Target, a NIL domain-containing protein from the Terrabacteria group: MAKLKIKLTFPEKLIKEPVIYNLSKKYNIVTNIRRANVEAKIGWVVLEMDASMESLQSGLTYLDEVGVIVEQLDGGLEG

Starting nanobody, numbered sequentially: EVQLVESGGGLVQAGGSLRLSCVASGIISSDALLAWYRQPPGNERDWVATIHRGIELYADSVKGRFTVSRDNAKNTLYLQMNSLEPEDTATYYCWDRERKIWGQGTLVTVSS

In silico complex, binder last:
């Protein structure tokens, strides 16, 4: 299992996409929301994701496919 | 067809450093998920590190000692290995997840 802390920024057209739900249900990633901002034009969320390495890789590929802007936070990451 | 070629392996004493390179023969997308794996002698291939659009993931055994990076202009993936231990002895492979292709491997031997 691995943990990854990231900031997801959702361009306006992606605010309707259930990204966090899909990460959990389709990719078997345990997500913990640490912070979120839901403004009219741009939303963002800081997630901690806990999953197998393979699930995290699949989820990262999914985030790229849907166009979410992803920034890794220096969470030295808890093992 | 894209091919991956690893280099930079060799013999090093414990505590030493090596930098591995993985050069692609064709253009790899800046969004590609690339990874390093290693296969210790007589064992299965284990995940080491992953890079995707600036996201870096590391196996617990290498955190703080290894750094993955990429140079998109050169189609090259790097693995900087510091504070090497004998347990790091393995053939190191780079991997492109989208194309499901592996390099041929480069051998790293860490002597005690």
């Amino acid at each position: 299992m691995a943990k990854l802390k990231i900031k997801l920024t959702f361009p306006e057209k992606l605010i309707k996409e259930p990204v966090i739900y899909n990460l959990s249900k389709k990719y078997n990633i345990v997500t913990n929301i640490r912070r979120a901002n839901v403004e009219a034009k741009i939303g963002w969320v800081v997630l901690e994701m806990d999953a197998s390495m393979e699930s995290l890789q699949s989820g990262l590929t999914y985030l790229d496919e849907v166009g979410v802007i992803v920034e890794q936070l220096d969470g030295g990451l808890e093992g | 067809e894209v091919q991956l070629v690893e280099s930079g392996g060799g013999l090093v004493q414990a505590g030493g450093s090596l930098r591995l390179s993985c050069v692609a023969s064709g253009i790899i997308s800046s969004d590609a998920l690339l990874a390093w794996y290693r296969q210790p002698p007589g064992n299965e291939r284990d995940w080491v590190a992953t890079i995707h659009r600036g996201i870096e993931l590391y196996a617990d055994s290498v955190k703080g000692r290894f750094t993955v990076s990429r140079d998109n202009a050169k189609n090259t993936l790097y693995l900087q290995m510091n504070s090497l231990e004998p347990e790091d002895t393995a053939t190191y492979y780079c991997w492109d997840r989208e194309r499901k292709i592996w390099g041929q491997g480069t051998l790293v031997t860490v002597s005690s």

All structures and binding outcomes here are computed predictions, not measurements.

## Candidate 1

Q: Binder G54, in CDR2, grazes target Q72, while R97, in CDR3, packs against target Q57 and hydrogen-bonds to S58. What is G54→A + R97→N likely to do to binding?

A: Likely diminish it. No reliable pose emerges, and this pair alone cannot show which mutation is responsible.

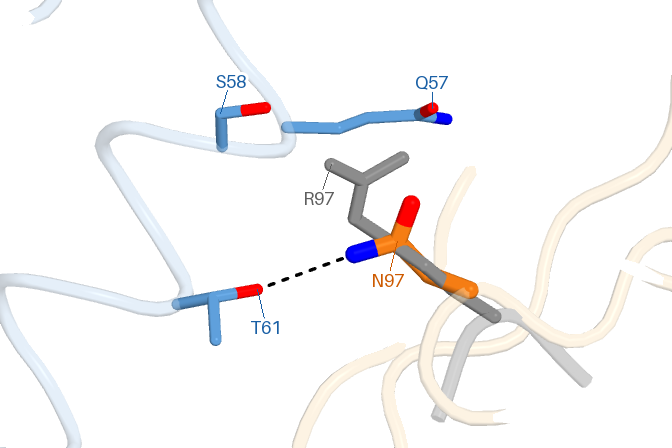
R97→N near target Q57, S58 and T61, with the old side chain gray, the new one orange and the target blue. These views use one predicted model apiece and draw its polar contacts as dashes; the description keeps to bonds found in a majority of the models.

## Candidate 2

Q: Is predicted binding preserved, improved or reduced when R97→N alone replaces the arginine that meets target Q57 and S58?

A: Reduced, again without a dependable pose. Asparagine is shorter and uncharged, so it probably cannot make arginine's contacts with this helix. This mutation could account for candidate 1 by itself.

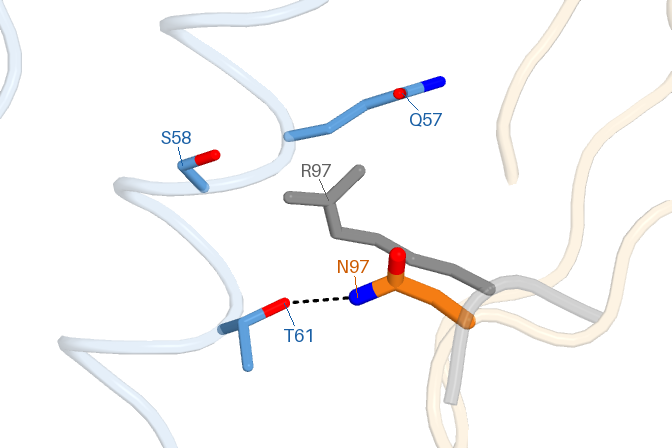
R97→N beside target Q57, S58 and T61.

## Candidate 3

Q: Binder L33, in CDR1, rests on target Q57. H52, in CDR2, packs against target L60 and D64 and hydrogen-bonds to L60's backbone. True or false: L33→I + H52→A would boost affinity.

A: False; predicted affinity goes down, and the binder's placement is uncertain. Alanine cannot supply histidine's hydrogen bond, and isoleucine branches differently from leucine. Either could matter.

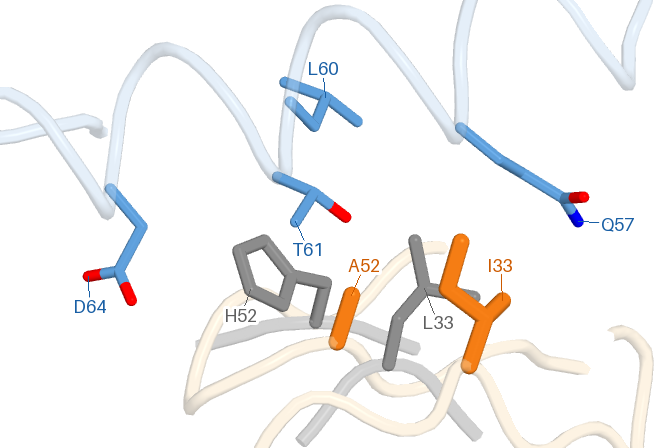
L33→I + H52→A with target Q57, L60, T61 and D64.

## Candidate 4

Q: Could H52→K, replacing the histidine that lies against target L60 and D64, weaken the interaction?

A: Unlikely; it should strengthen it greatly, and this becomes the working design. K52 packs against target T61 and D64 and forms a salt bridge with D64. The pose shifts, separating binder D31 from the like-charged D64 and letting framework residues Y37 and W47 reach target Q57 and L4, respectively. Binder I55 trades target L4 and Q72 for D64. Better charge matching around D64 probably drives the gain.

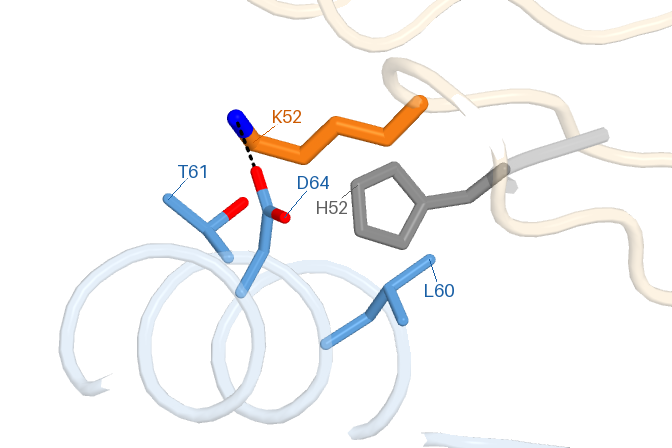
H52→K with target L60, T61 and D64.

## Candidate 5

Q: Binder R53, in CDR2, also packs against target D64 and forms a salt bridge with it. What is R53→Y likely to do to binding?

A: Likely diminish it sharply. The model finds no convincing pose. Tyrosine has no positive charge to offer the aspartate, and K52 alone is apparently insufficient.

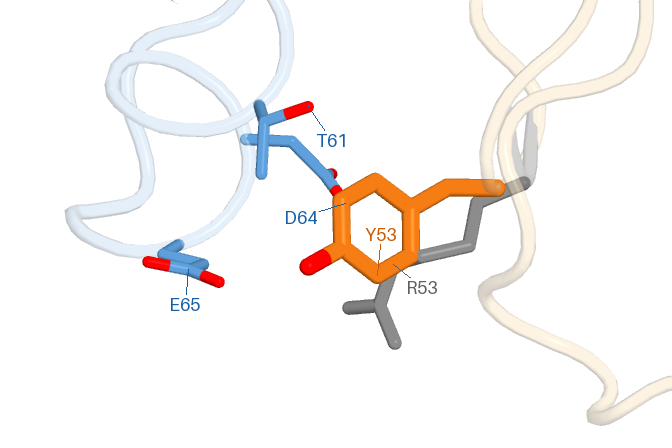
R53→Y laid onto the earlier pose, near target T61, D64 and E65.

## Candidate 6

Q: Binder G54 now has no lasting contact with the target. Is predicted binding preserved, improved or reduced following G54→A?

A: Preserved. Alanine also stays clear of the target, so the loop seems to accommodate a methyl group without benefit. The working design keeps glycine.

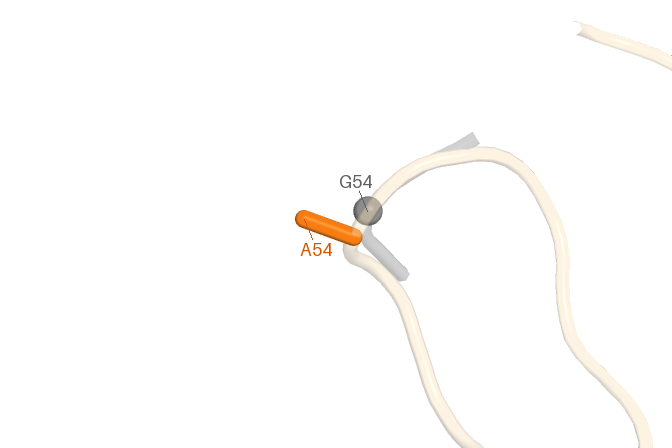
G54→A, with no target residue close enough to draw.

## Candidate 7

Q: True or false: R53→S, replacing the arginine paired with target D64, would boost affinity.

A: False; predicted affinity goes down steeply. Serine makes no sustained contact, and the pose shifts, returning binder D31 to D64's vicinity and undoing the Y37 hydrogen bond to target Q57. Since both a large and a small neutral residue fare poorly, the missing charge is the likely cause.

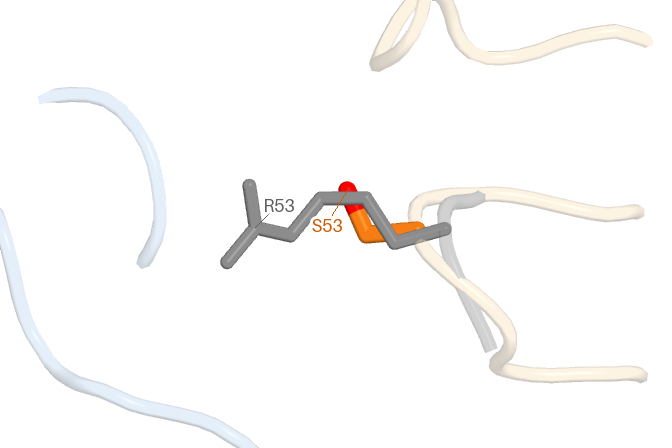
R53→S, with the old binder laid onto the new pose and no target residue near enough to draw.

## Candidate 8

Q: Neither binder G54 nor E98, in CDR3, holds a steady target contact. Could G54→A + E98→K weaken the interaction?

A: Yes, it likely weakens it considerably. A54 brushes target Q72, and K98 finds no partner. The pose shifts, bringing binder D31 near target D64 and costing Y37 its bond to target Q57. G54→A alone changes little, so suspicion falls on the charge reversal or the combination, acting indirectly.

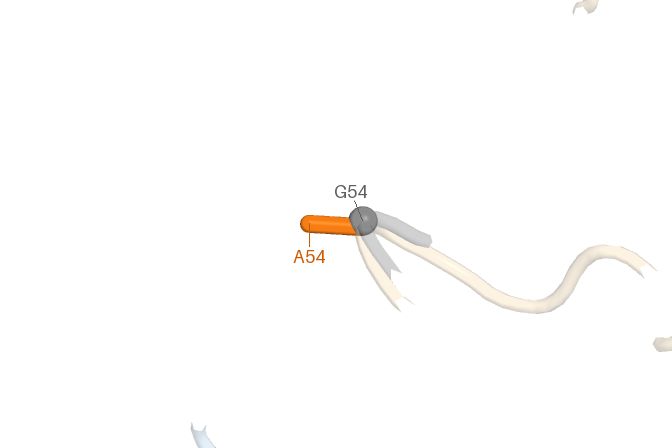
G54→A, with the old binder laid onto the new pose and no target residue within drawing range.

## Candidate 9

Q: In CDR2, binder T50 lightly touches target M53, Q57 and L60, while L57 packs against target Q72. What is T50→S + L57→T likely to do to binding?

A: Likely diminish it greatly, leaving no trustworthy pose. Both side chains shrink and position 57 turns polar, which may loosen the packing, but their effects cannot be separated here.

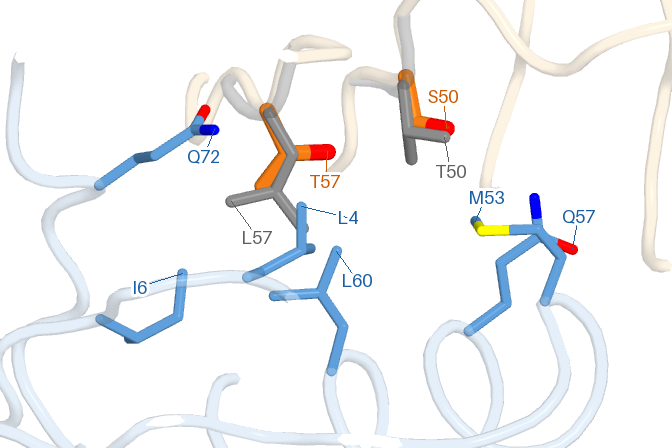
T50→S + L57→T laid onto the earlier pose, with target L4, I6, M53, Q57, L60 and Q72.

## Candidate 10

Q: Binder T50 skims target M53, Q57 and L60, and E56, also in CDR2, skims target Q72. Is predicted binding preserved, improved or reduced following T50→V + E56→S?

A: Improved, and both mutations enter the working design. The new residues touch the target just as lightly. Elsewhere, binder L57 gains packing on target L56, and CDR3's W95 and R97 hydrogen-bond to target Q57, although framework K63 stops packing on target D74. The benefit looks indirect and cannot be assigned to either mutation.

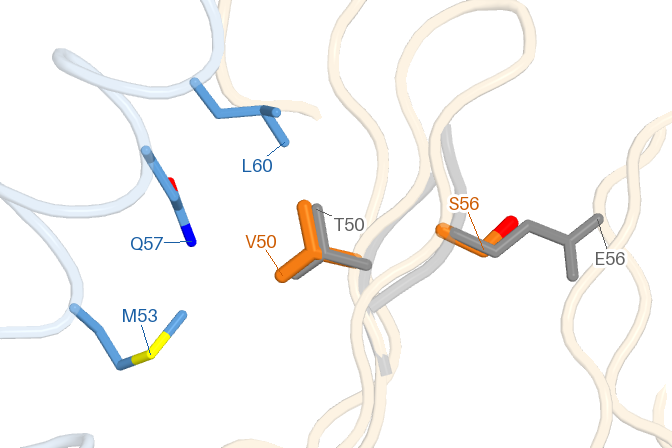
T50→V + E56→S with target M53, Q57 and L60.

## Candidate 11

Q: Binder V50 makes only glancing contact with target M53, Q57 and L60. True or false: V50→S would boost affinity.

A: False; predicted affinity stays about level, so valine remains. Serine hydrogen-bonds to target Q57, and binder R53 gains a salt bridge to target E65. However, binder Y37 loses its bond to Q57, and K52 its packing on target D64. These changes may cancel. Tolerance of serine here points toward L57→T as the problem in candidate 9, though the background differs.

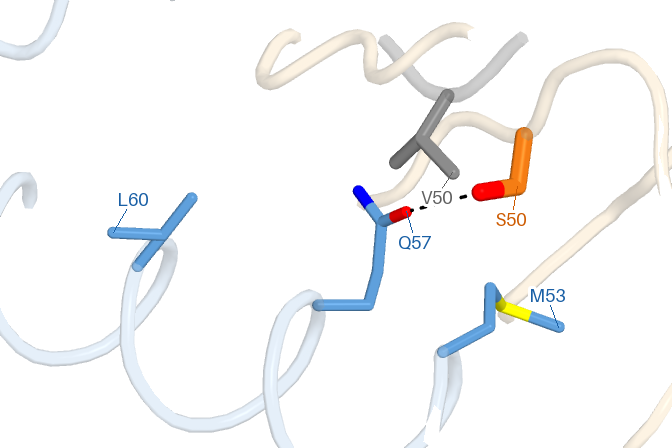
V50→S with target M53, Q57 and L60.

## Candidate 12

Q: Binder Y58, in CDR2, hydrogen-bonds through its backbone to target Q72. Could Y58→S weaken the interaction?

A: Yes, it likely weakens it. The backbone bond survives, but binder K63 loses a salt bridge to target D74 and merely packs against L73 and D74. The tyrosine ring may help position that lysine.

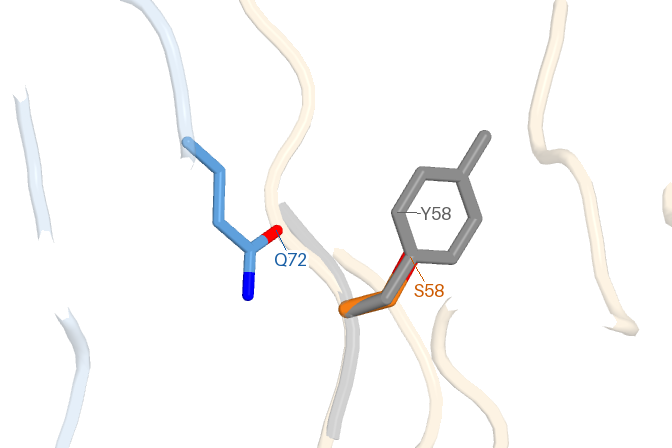
Y58→S beside target Q72.

## Candidate 13

Q: Binder I55, in CDR2, packs against target L60, D64 and V70. What is I55→R likely to do to binding?

A: Likely diminish it substantially. Arginine keeps those contacts and adds a salt bridge to target D64 and a hydrogen bond to V68's backbone, while binder L57 leaves target L56. The contacts do not readily explain so large a drop. Burying a charge against leucine and valine may be costly, especially with K52 and R53 already serving D64.

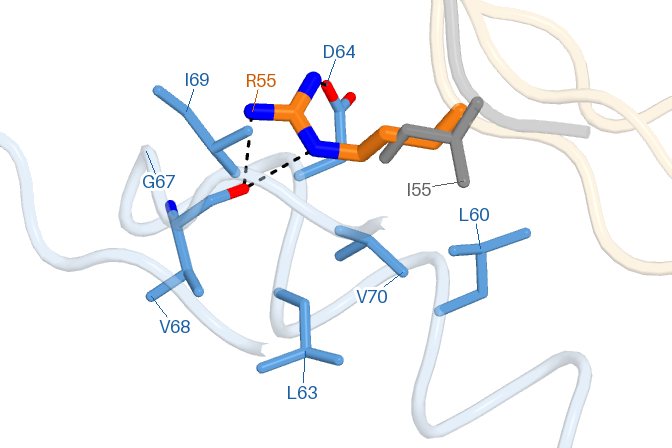
I55→R among target L60, L63, D64 and G67 through V70.

## Candidate 14

Q: Binder Y58 bonds through its backbone to target Q72. R97 now forms a salt bridge with target E54, hydrogen-bonds to Q57 and S58, and packs on Q57. Is predicted binding preserved, improved or reduced following Y58→V + R97→Q?

A: Greatly reduced. V58 retains the backbone bond, but glutamine only grazes target Q57, S58 and T61. Binder K63 also loses its salt bridge to target D74, so both mutations may contribute.

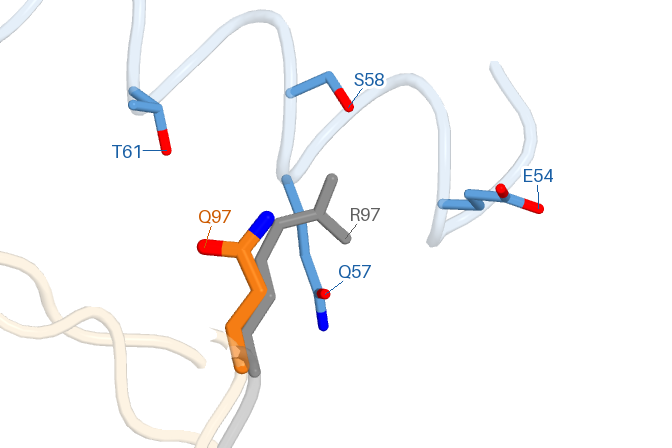
R97→Q with target E54, Q57, S58 and T61.

## Candidate 15

Q: Binder S56 brushes target Q72, to which Y58's backbone is bonded. True or false: S56→I + Y58→G would boost affinity.

A: False; predicted affinity stays roughly level, and neither mutation is kept. G58 preserves the backbone bond. I56 packs against L77 and G79 in the target's tail, which binder A49, K63 and T67 also contact. These additions may offset losing K63's salt bridge to target D74 and L57's packing on target L56.

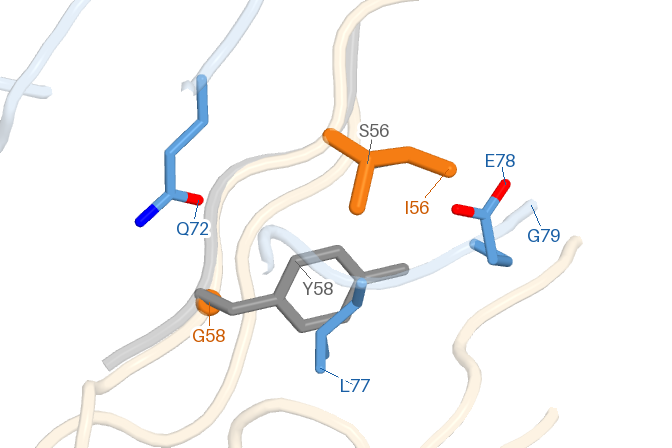
S56→I + Y58→G with target Q72, L77, E78 and G79.

## Candidate 16

Q: Could R97→Y, replacing the arginine that engages target E54, Q57 and S58, weaken the interaction?

A: Yes, it likely weakens it markedly. Tyrosine packs on target Q57 but makes none of arginine's polar bonds. Binder K52 also lets go of target D64, and Y37 loses its bond to Q57. As the asparagine and glutamine candidates suggest, this position seems to need both reach and charge.

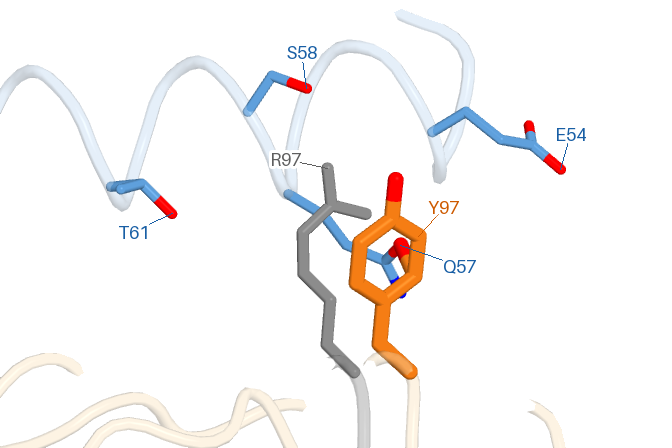
R97→Y with target E54, Q57, S58 and T61.

## Candidate 17

Q: Binder R53 pairs with target D64, and L57 nestles against target L4, L56, L60 and Q72. What is R53→Y + L57→D likely to do to binding?

A: Likely diminish it severely, with no credible pose. R53→Y alone does as much in an earlier design, so aspartate's share is unknown, though a charge should suit this leucine-rich patch poorly.

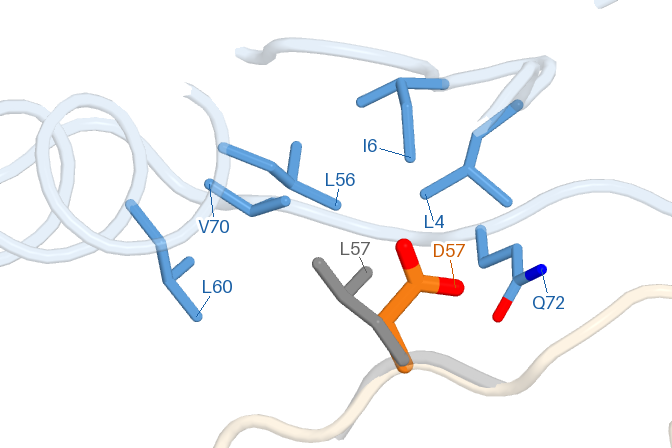
L57→D laid onto the earlier pose, among target L4, I6, L56, L60, V70 and Q72.

## Candidate 18

Q: Is predicted binding preserved, improved or reduced following Y58→N, at the binder's backbone link to target Q72?

A: Reduced. That link persists, but binder K63 loses its salt bridge to target D74, and W95 its hydrogen bond to target Q57. The salt bridge disappears in every candidate replacing Y58, which suggests an indirect supporting role for the ring.

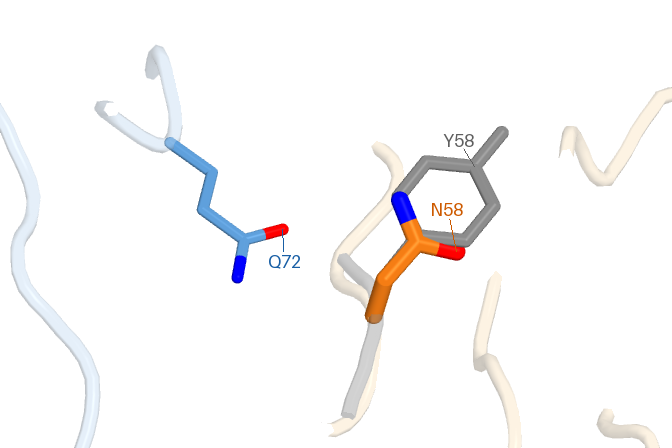
Y58→N beside target Q72.

## What this target wants

The best design is candidate 10, carrying T50→V + H52→K + E56→S. It is predicted to bind far better than the starting nanobody, with moderate confidence in the modelled interface.

Its sequence: EVQLVESGGGLVQAGGSLRLSCVASGIISSDALLAWYRQPPGNERDWVAVIKRGISLYADSVKGRFTVSRDNAKNTLYLQMNSLEPEDTATYYCWDRERKIWGQGTLVTVSS

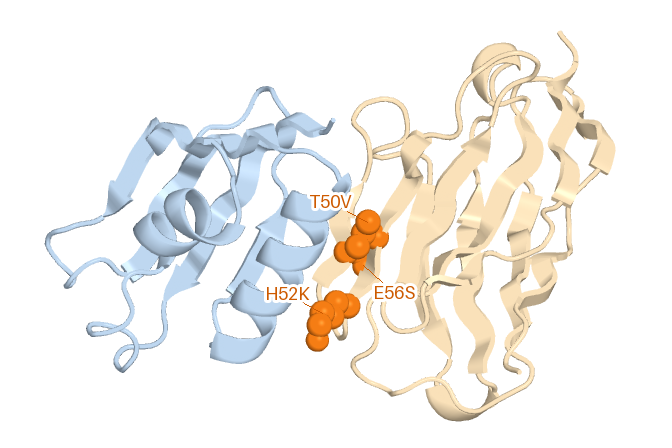
The final complex, with the target pale blue, the binder pale orange and side chains differing from the start as orange spheres.

The predictions favor long, positive side chains along the target's helix: binder K52 and R53 at target D64, and R97 at target E54, Q57 and S58. Binder Y37 and W95 add hydrogen bonds to Q57. Nonpolar side chains appear to suit the neighboring patch, with binder I55 on target L60 and V70, L57 on target L4, L56 and L60, and W47 on target A2, L4 and M53. Binder Y58 bonds through its backbone to target Q72 and seems to support K63's salt bridge with target D74.

Binder position 50 accepts valine or serine, and 54 accepts glycine or alanine. The predictions argue against neutral replacements for R53 or R97, arginine at 55, and poses that put binder D31 beside target D64. Polar residues at 57 and lysine at 98 also look unfavorable, though they appear only alongside other mutations.